The target was a Chloroflexota protein containing a Phage-Barnase-EndoU-ColicinE5/D-RelE like nuclease 2 domain, and the binder was a 90-residue helical minibinder.

Target sequence: MEDNDEERSVTFFSCPYLGGLVELNDERERHIREKHSAMLPDLYRYIATTLAEPEHIQRSQTHDNTRLFTRWDESRAKYVIVVVVSDVDPRDWIVTAYIADKPAKGATEWIRN

Starting binder: MKEILKKIYKLSDIAYEFQSENYGWVEAVALAYLSVEQGKPKEALKSLEFIIEEIEEMEEKSEKQLEFLKELKKVYEELKKAVEEEEKNQ

A model of the two together, with the target as the first chain:
Amino acid sequence: MEDNDEERSVTFFSCPYLGGLVELNDERERHIREKHSAMLPDLYRYIATTLAEPEHIQRSQTHDNTRLFTRWDESRAKYVIVVVVSDVDPRDWIVTAYIADKPAKGATEWIRN
Amino acid sequence: MKEILKKIYKLSDIAYEFQSENYGWVEAVALAYLSVEQGKPKEALKSLEFIIEEIEEMEEKSEKQLEFLKELKKVYEELKKAVEEEEKNQ
């Protein structure tokens, strides 16, 4: 197991599409909590369900290593978007997350049937 | 690049106001910030350029979108100059 000296407090979420775990460090989590209060208090649940059971996945138009995972949340009638960066070998981690009234734009990489 | 990071962070506050429409601006600003942090400011320029071009192509623009565009262009030009200075020193 490799330790990453830059990670002091990290939460992990399962992501079957990426074949492993996606990291959320405390700096990114604090950013999301400060900027996207509409996802509180359920932030971890939103992230977990969206990465585990996304409805569609899109690739960023500007960054090849970035994907947008989207899932409809019935209870709030909103789309949840989780933005994941895939670093070199083998790190996947969350940049930001938010909710929207519309699905994300961008090139579709995958859609749930 | 520290001062530019602060200005991009402020742009994320403004981008948040448009999250419901989901134009892709929340993630584009977030990626611009990340790219500067990672020492890849040319990638950040691409992310900001994406938003600028999207707003400029809209047939009708709200006052909030015009204000966002104005701030985007300021940060874009400042970052562009910083990238050009780094290239001269390379």
């Amino acid at each position: 197991m490799e330790d990453n000296d830059e990670e002091r407090s990290v939460t992990f979420f399962s992501c079957p599409y990426l074949g492993g775990l996606v990291e959320l460090n405390d700096e990114r989590e604090r950013h999301i909590r400060e900027k996207h209060s509409a996802m509180l208090p359920d932030l971890y649940r939103y992230i977990a369900t969206t990465l585990a059971e996304p409805e569609h996945i899109q690739r960023s138009q500007t960054h090849d290593n970035t994907r947008l995972f989207t899932r409809w949340d019935e209870s709030r009638a909103k789309y949840v978007i989780v933005v994941v960066v895939s670093d070199v070998d083998p790190r996947d981690w969350i940049v930001t997350a938010y909710i929207a009234d519309k699905p994300a734009k961008g090139a579709t990489e995958w859609i749930r049937n | 690049m520290k001062e530019i990071l602060k200005k991009i962070y402020k742009l994320s506050d403004i981008a948040y106001e448009f999250q419901s429409e989901n134009y892709g601006w929340v993630e584009a600003v977030a990626l611009a910030y990340l790219s500067v942090e990672q020492g890849k400011p040319k990638e950040a320029l691409k992310s900001l350029e994406f938003i600028i071009e999207e707003i400029e192509e809209m047939e009708e623009k709200s006052e909030k979108q015009l204000e966002f565009l104005k701030e985007l262009k300021k940060v874009y030009e400042e970052l562009k100059k910083a990238v050009e200075e780094e290239e001269k020193n390379q």

The site centred on target strands carrying L68, V83, V85, W93, V95, T96 and Y98. Around them lay a helical stretch from R28 to K35, the neighbouring H36, and the loops S60–H63 and D101–K105. All structures and binding effects here were computational judgements from structure prediction, not measurements. Each variant was built on the incumbent, the best design up to that point.

## Variant 1: N22K, E43R

Let's talk about N22K and E43R. Binder loop residue N22 hydrogen-bonded to target Y98 and the backbone of K102 and P103, while E43 in helix 3 grazed target H63. The pair was predicted to hurt binding badly. No reliable pose emerged. Lysine probably could not reproduce the amide's hydrogen bonds, though E43R may have contributed.

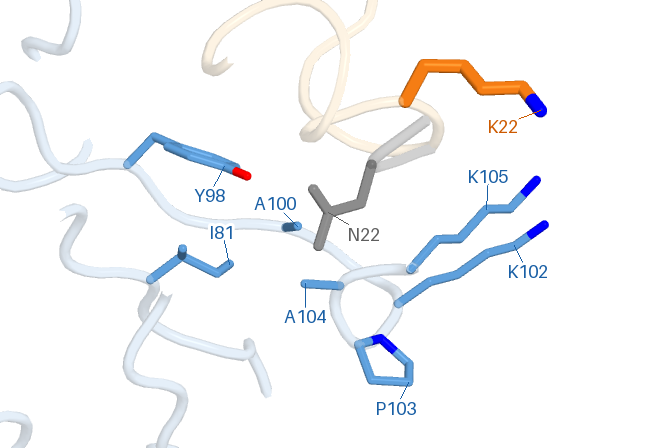
N22K laid onto the incumbent's pose near target Y98, K102 and P103, with the old side chain gray, the new one orange and target residues blue. Dashes in these pictures mark polar contacts in a single prediction; a bond that most other predictions lack is treated as absent in the text.

## Variant 2: N22G

Binding was evaluated for N22G alone, which removed that same side chain from its niche among target Y98, A100, K102 and A104. Predicted binding fell sharply, and the binder could not be placed with confidence. The asparagine likely pinned the binder's loop to the target's, whereas glycine offered no side-chain bonds and more flexibility.

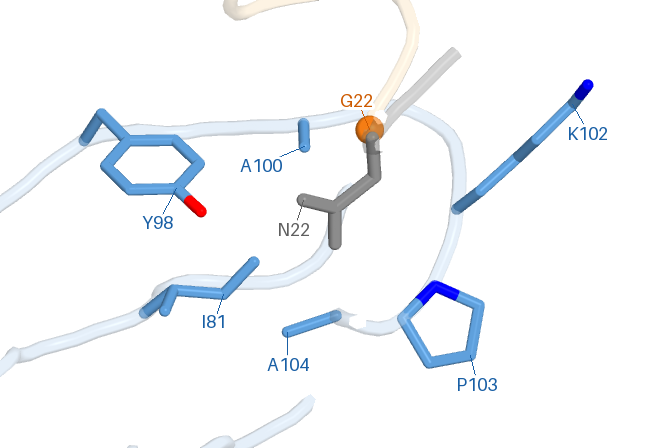
N22G beside target Y98, A100, K102 and P103.

## Variant 3: Y23E

The next residue in the binder loop, Y23, only brushed target K105. With Y23E applied, binding was presumably much reduced. There was no trustworthy pose, although glutamate near lysine looks attractive on paper. So faint a contact doesn't explain the loss; perhaps the ring supported the loop's shape.

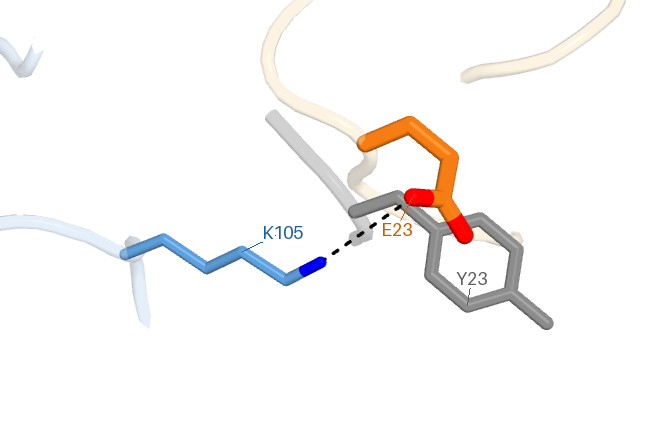
Y23E near target K105.

## Variant 4: L31F, E43L

These swaps replaced binder L31, which rested against target H63 and T66 from helix 2, and E43, at the fringe of H63. Against the incumbent, the variant lost on predicted affinity. F31 kept H63 but not T66, L43 made no consistent contact, and binder F50 left target Q61. A rigid ring may have fitted poorly, or the lost polar group at 43 may have mattered.

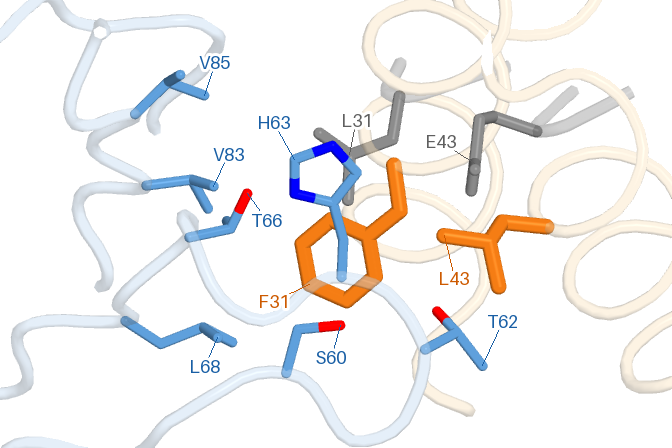
L31F and E43L around target T62, H63 and T66.

## Variant 5: Q19M, S20E, L31F

Let's talk about Q19M, S20E and L31F. In helix 1, binder Q19 lay against target Y98 and S20 made a backbone-to-backbone hydrogen bond with target D101; L31 sat on target H63 and T66. The trio was expected to weaken binding severely. No dependable complex was found. Repulsion between the new glutamate and D101 was one plausible cause, but no swap was isolated.

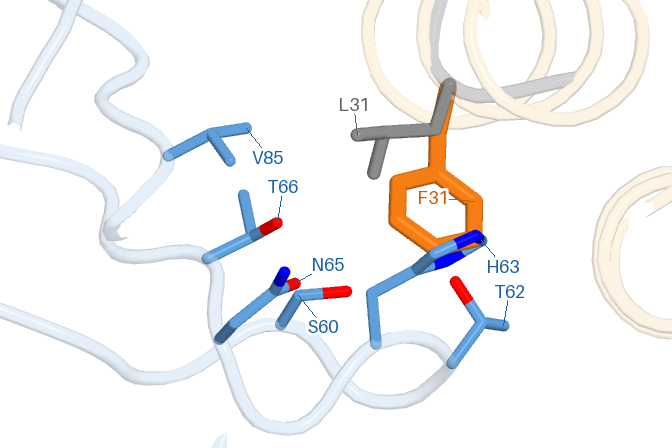
L31F laid onto the incumbent's pose near target H63, T66 and V85.

## Variant 6: L31M

Binding was evaluated for L31M, another replacement of the leucine on target H63 and T66. It neither helped nor hurt predicted binding, so the incumbent stayed. M31 kept H63 and traded T66 for V85 and V95, while binder E27 switched its hydrogen bond from target Y98 to S60. A flexible hydrophobic chain of similar size apparently served equally well.

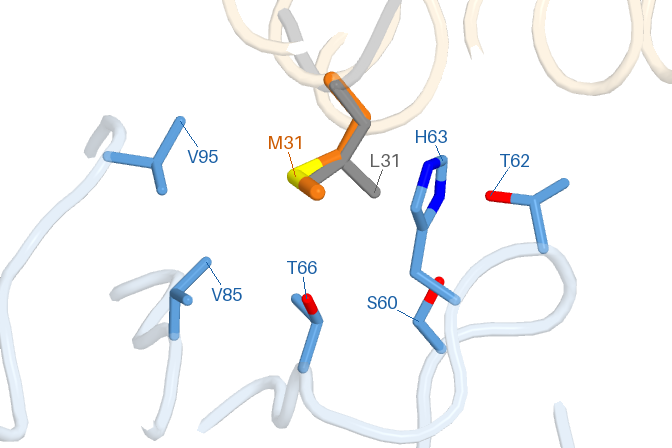
L31M among target H63, T66, V85 and V95.

## Variant 7: I14Y, Y33H

Binder I14 in helix 1 had no regular target contact, and Y33 in helix 2 just skimmed target R28. With I14Y and Y33H applied, binding was presumably enhanced, and both were carried forward.

Neither position changed its own contacts. Elsewhere, binder S12 gained a hydrogen bond to target K35, binder E27 settled against Y98 and binder L34 reached V95, while D13 stopped packing on K35. The benefit may have come from a small shift in how the helices sat.

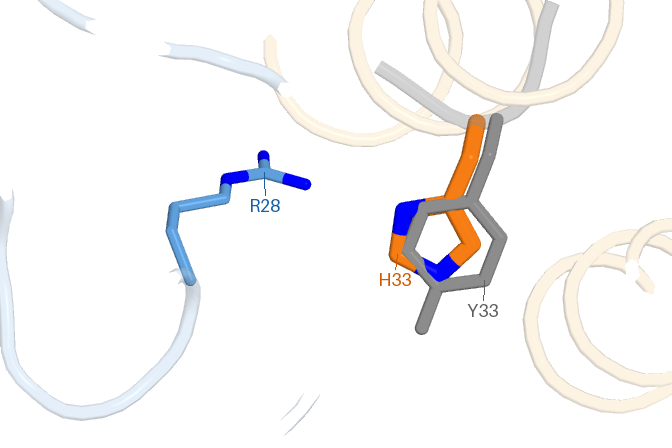
Y33H next to target R28.

## Variant 8: Y9H, Q19T, V26S

Binder Y9 packed against target H31 and K35 and hydrogen-bonded to target E34. In this incumbent, Q19 bonded to the backbone of target I99, and V26 leaned on target Y98. Against it, the Y9H, Q19T, V26S variant lost heavily on predicted affinity.

T19 touched target H36 and Y98, but binder H9 and S26 both fell out of contact. Shortening the tyrosine and making the valine small and polar probably gave up useful packing at separate patches.

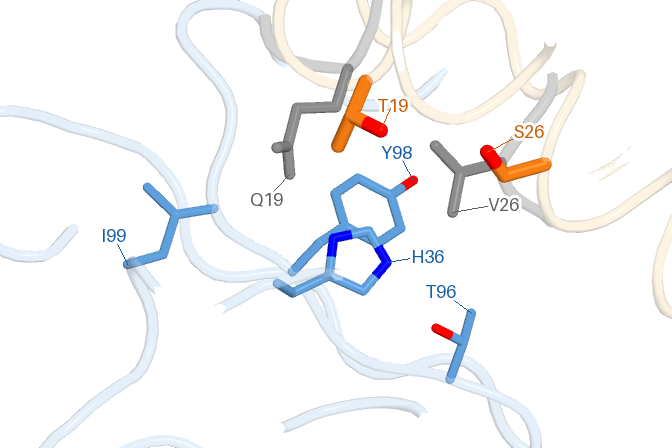
Q19T and V26S near target H36, Y98 and I99.

## Variant 9: L31S, L34I

Let's talk about L31S and L34I. Binder L31 covered target H63 and T66, and binder L34 covered W93 and V95. These swaps were predicted to damage binding greatly. I34 kept both partners, but S31 held only H63, and binder hydrogen bonds to target K35 and H36 disappeared. Serine likely left the patch underfilled, though isoleucine's branching could also have strained the helix.

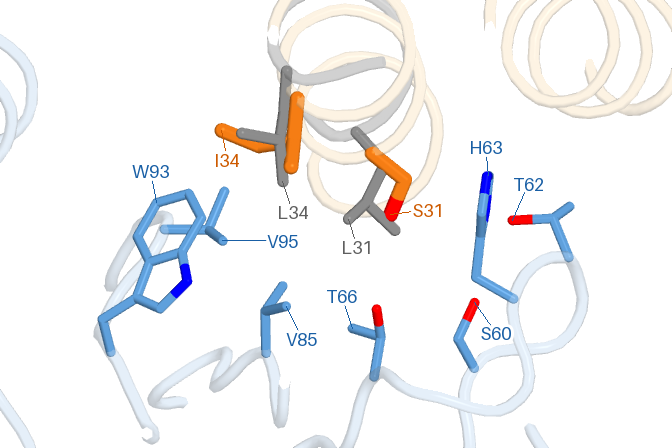
L31S and L34I facing target H63, T66, W93 and V95.

## Variant 10: E27I, S47N

Binding was evaluated for E27I with S47N. Binder E27 lay across target L68, V83 and Y98 and hydrogen-bonded to Y98, while S47 in helix 3 lightly touched target T62 and H63. Predicted binding dropped steeply, with no convincing pose. Despite its greasy surroundings, the glutamate may have been needed for its polar tip; crowding by N47 was another possibility.

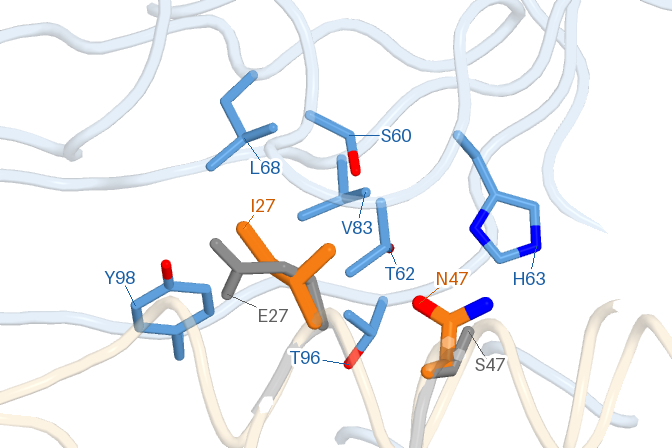
E27I and S47N laid onto the incumbent's pose near target H63, L68, V83 and Y98.

## Variant 11: L34W

Binder L34 sat on target W93 and V95. With L34W applied, binding was presumably strengthened, and this variant became the incumbent.

The tryptophan kept both partners and added target R28. Its broad ring probably covered more of the hydrophobic patch while giving the arginine a flat face to lie against. The gain came even though binder Y16 lost its hydrogen bond to target H36 and binder E27 its packing on Y98.

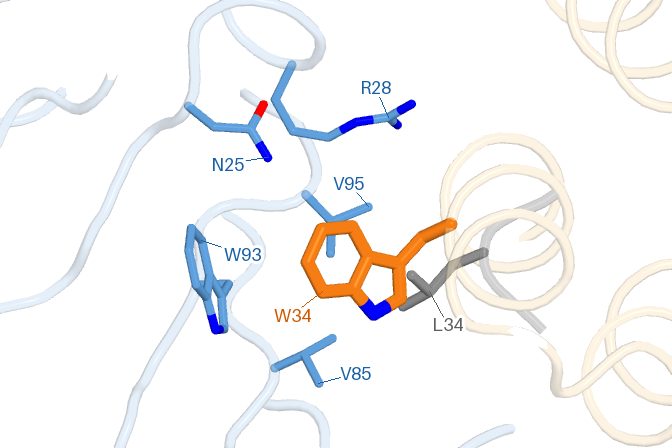
L34W among target R28, W93 and V95.

## Variant 12: Y16L, Y23I, G24Q

Binder Y16 packed against target K35 and H36. In the binder loop, Y23 grazed target Q61 and K105, and G24 grazed Q61. Against the incumbent, the Y16L, Y23I, G24Q variant fell far behind on predicted affinity. Its placement was unreliable. Y23E had already suggested a sensitive loop, but losing the Y16 ring or the glycine's backbone freedom could also have been responsible.

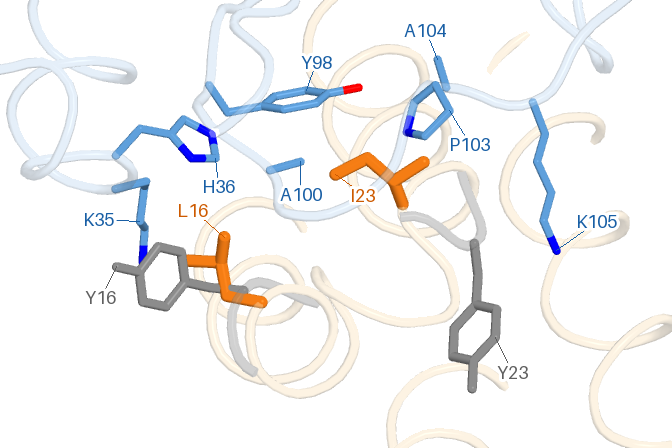
Y23I and Y16L near target K35, H36 and K105.

## Variant 13: Y9L, N22H

Let's talk about Y9L and N22H. Binder Y9 engaged target H31, E34 and K35, and N22 still bonded to target Y98 and the backbone of K102 and P103. The combination was predicted to hurt binding considerably.

L9 retained only K35, H22 had no lasting contact, and binder S20 came away from target D101. Leucine lacks tyrosine's hydroxyl, and histidine, although polar, apparently could not match asparagine's geometry.

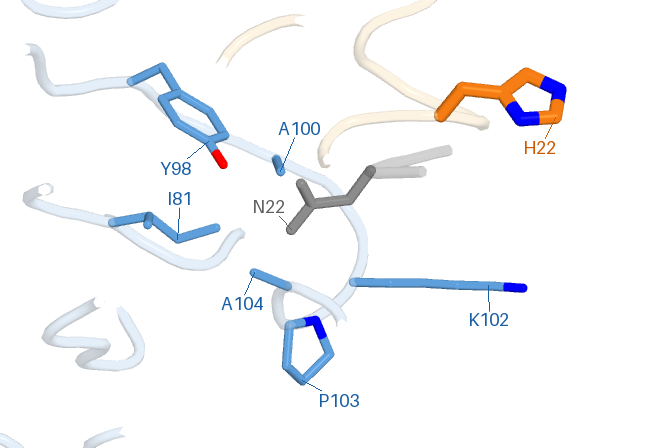
N22H beside target Y98, K102 and P103.

## Variant 14: W34F, S47A

Binding was evaluated for W34F and S47A. Binder W34 spanned target R28, W93 and V95, and S47 now hydrogen-bonded to target H63. The pair hurt predicted binding.

F34 kept those partners and added V85, so touching more residues was no guarantee of improvement. A47 only brushed target T62 and H63, although binder E43 gained a hydrogen bond to H63. The smaller ring, the missing hydroxyl or both could have caused the decline.

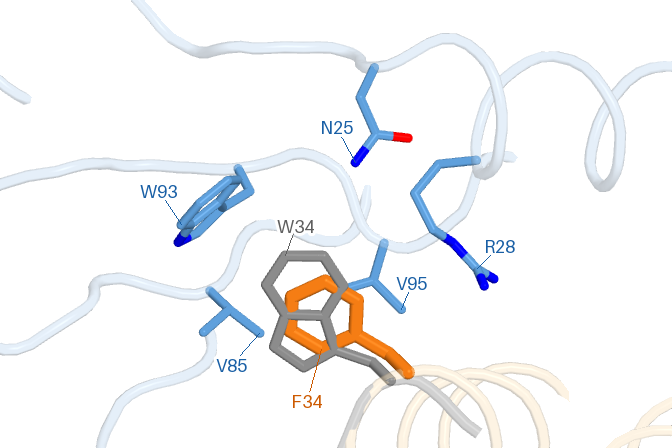
W34F among target R28, V85, W93 and V95.

## Variant 15: E43L, S47I

Binder E43 and S47 both hydrogen-bonded to target H63, E43 through a backbone interaction. With E43L and S47I applied, binding was presumably far weaker.

L43 packed on target H63 and I47 on T62, but both hydrogen bonds were gone, and binder W34 slipped off target R28 and W93 toward V85. Hydrophobic bulk against this polar loop may have nudged the whole binder out of position.

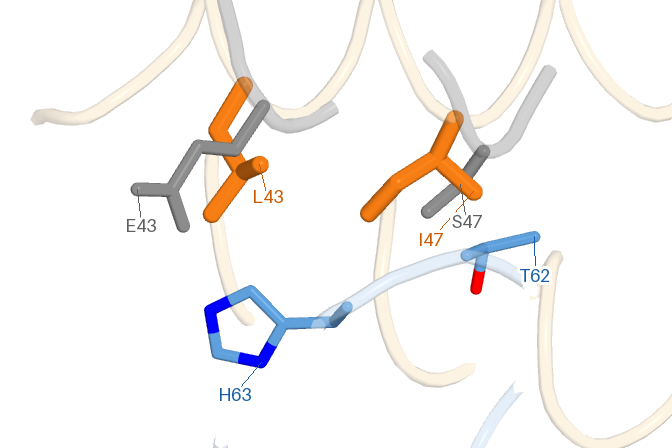
S47I and E43L against target T62 and H63.

## Variant 16: Q19R, S20N, E49K

Here binder Q19 hydrogen-bonded to target H36, S20 touched target D101 and bonded to it backbone to backbone, and E49 in helix 3 had no steady partner. Against the incumbent, the Q19R, S20N, E49K variant won on predicted affinity, and all three swaps were kept.

R19 lay along target Y98 and A100, and N20 hydrogen-bonded to both the backbone and side chain of D101. K49 made no regular contact, but binder K46 gained a bond to the backbone of target T62. A neutral hydrogen-bond donor plausibly suited the aspartate, though the credit belonged to the set.

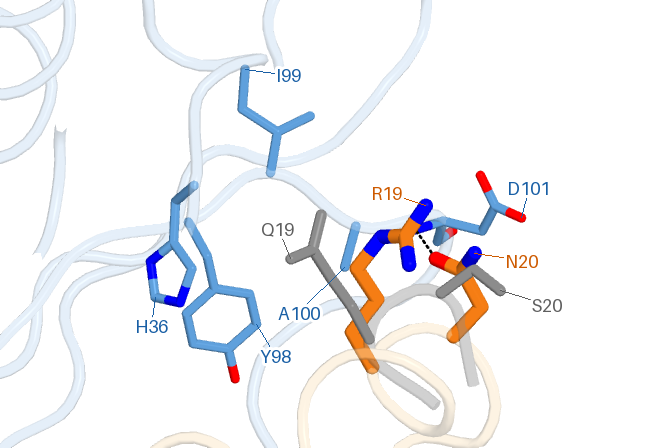
S20N and Q19R near target Y98, A100 and D101.

## Variant 17: N22F, A30H

Let's talk about N22F and A30H. In this incumbent, binder N22 touched target K102 and bonded to the backbone of K105, while A30 in helix 2 sat against target T96. The swaps were expected to weaken binding sharply.

F22 lost contact, as might be expected of a ring with no hydrogen-bonding group. Binder H30 reached target H36 as well as T96, but may have been too bulky for that spot.

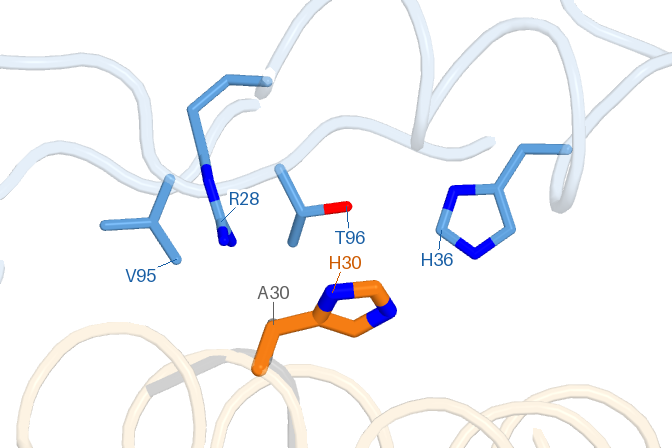
A30H near target H36, V95 and T96.

## Variant 18: A28N, E57K

Binding was evaluated for A28N and E57K, at binder positions in helices 2 and 3 that had no consistent target contact. They helped predicted binding and joined the incumbent.

N28 packed against target T62 and hydrogen-bonded to it, while K57 stayed out of contact. The amide probably reached a polar partner that alanine could not, although an effect of the charge reversal at 57 could not be excluded.

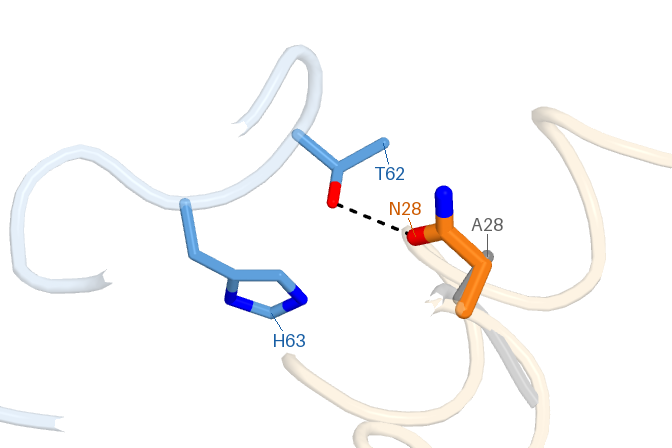
A28N beside target T62 and H63.

## Variant 19: A30L, K46L

Binder A30 rested on target T96, and K46 hydrogen-bonded to the backbone of target T62. With A30L and K46L applied, binding was presumably greatly reduced. No credible pose resulted. As with histidine at 30, leucine may have been too large for the gap, but the removal of the lysine's hydrogen-bonding group clouded that reading.

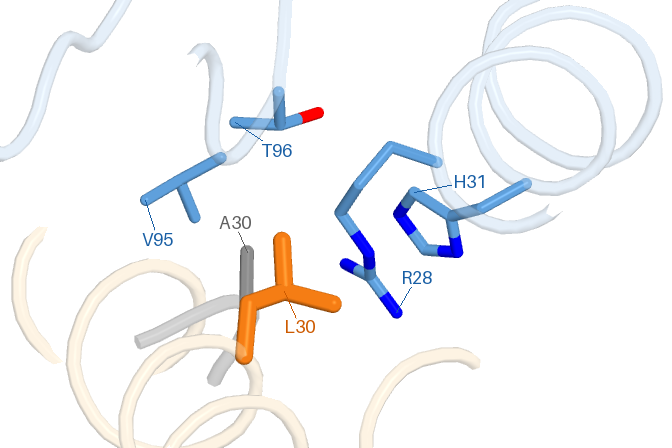
A30L near target R28, H31, V95 and T96.

## The resulting design and the target's preferences

The best design was variant 18, carrying I14Y, Q19R, S20N, A28N, Y33H, L34W, E49K and E57K. Its predicted binding was far better than the starting binder's, and its interface was modelled with confidence.

Final binder: MKEILKKIYKLSDYAYEFRNENYGWVENVALAHWSVEQGKPKEALKSLKFIIEEIEKMEEKSEKQLEFLKELKKVYEELKKAVEEEEKNQ

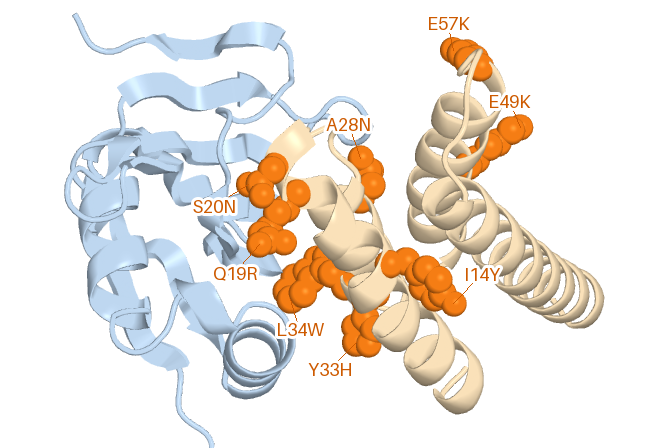
The whole final complex, with the target pale blue, the binder pale orange and side chains that differ from the start shown as orange spheres.

On the target's strands, the predictions favored a large aromatic at binder position 34, with tryptophan covering target R28, W93 and V95, and leucine or methionine at 31. These were the preferences backed by single swaps. Grouped swaps also pointed toward keeping a small A30 against target T96, and binder V26 and E27 around target Y98.

At the target's loops, they favored precise polar contacts. The clearest was binder N22, bonding to target Y98 and the backbone of K102 and P103, with Y23 kept beside it. The best design also placed N20 on target D101, N28 and K46 on target T62, and E43 and S47 on target H63. Along the target's helical edge, binder Y9 engaged H31, E34 and K35, binder D13 formed a salt bridge with K35, and binder Y16 packed on H36.

The changes to avoid, by these predictions, were replacing binder N22 or putting glutamate at 23. Less certainly, since they came only in combinations, the same went for bulk at 30, serine or phenylalanine at 31, an acid facing target D101, smaller residues at 9, and hydrophobic replacements for the polar side chains lining target T62 and H63.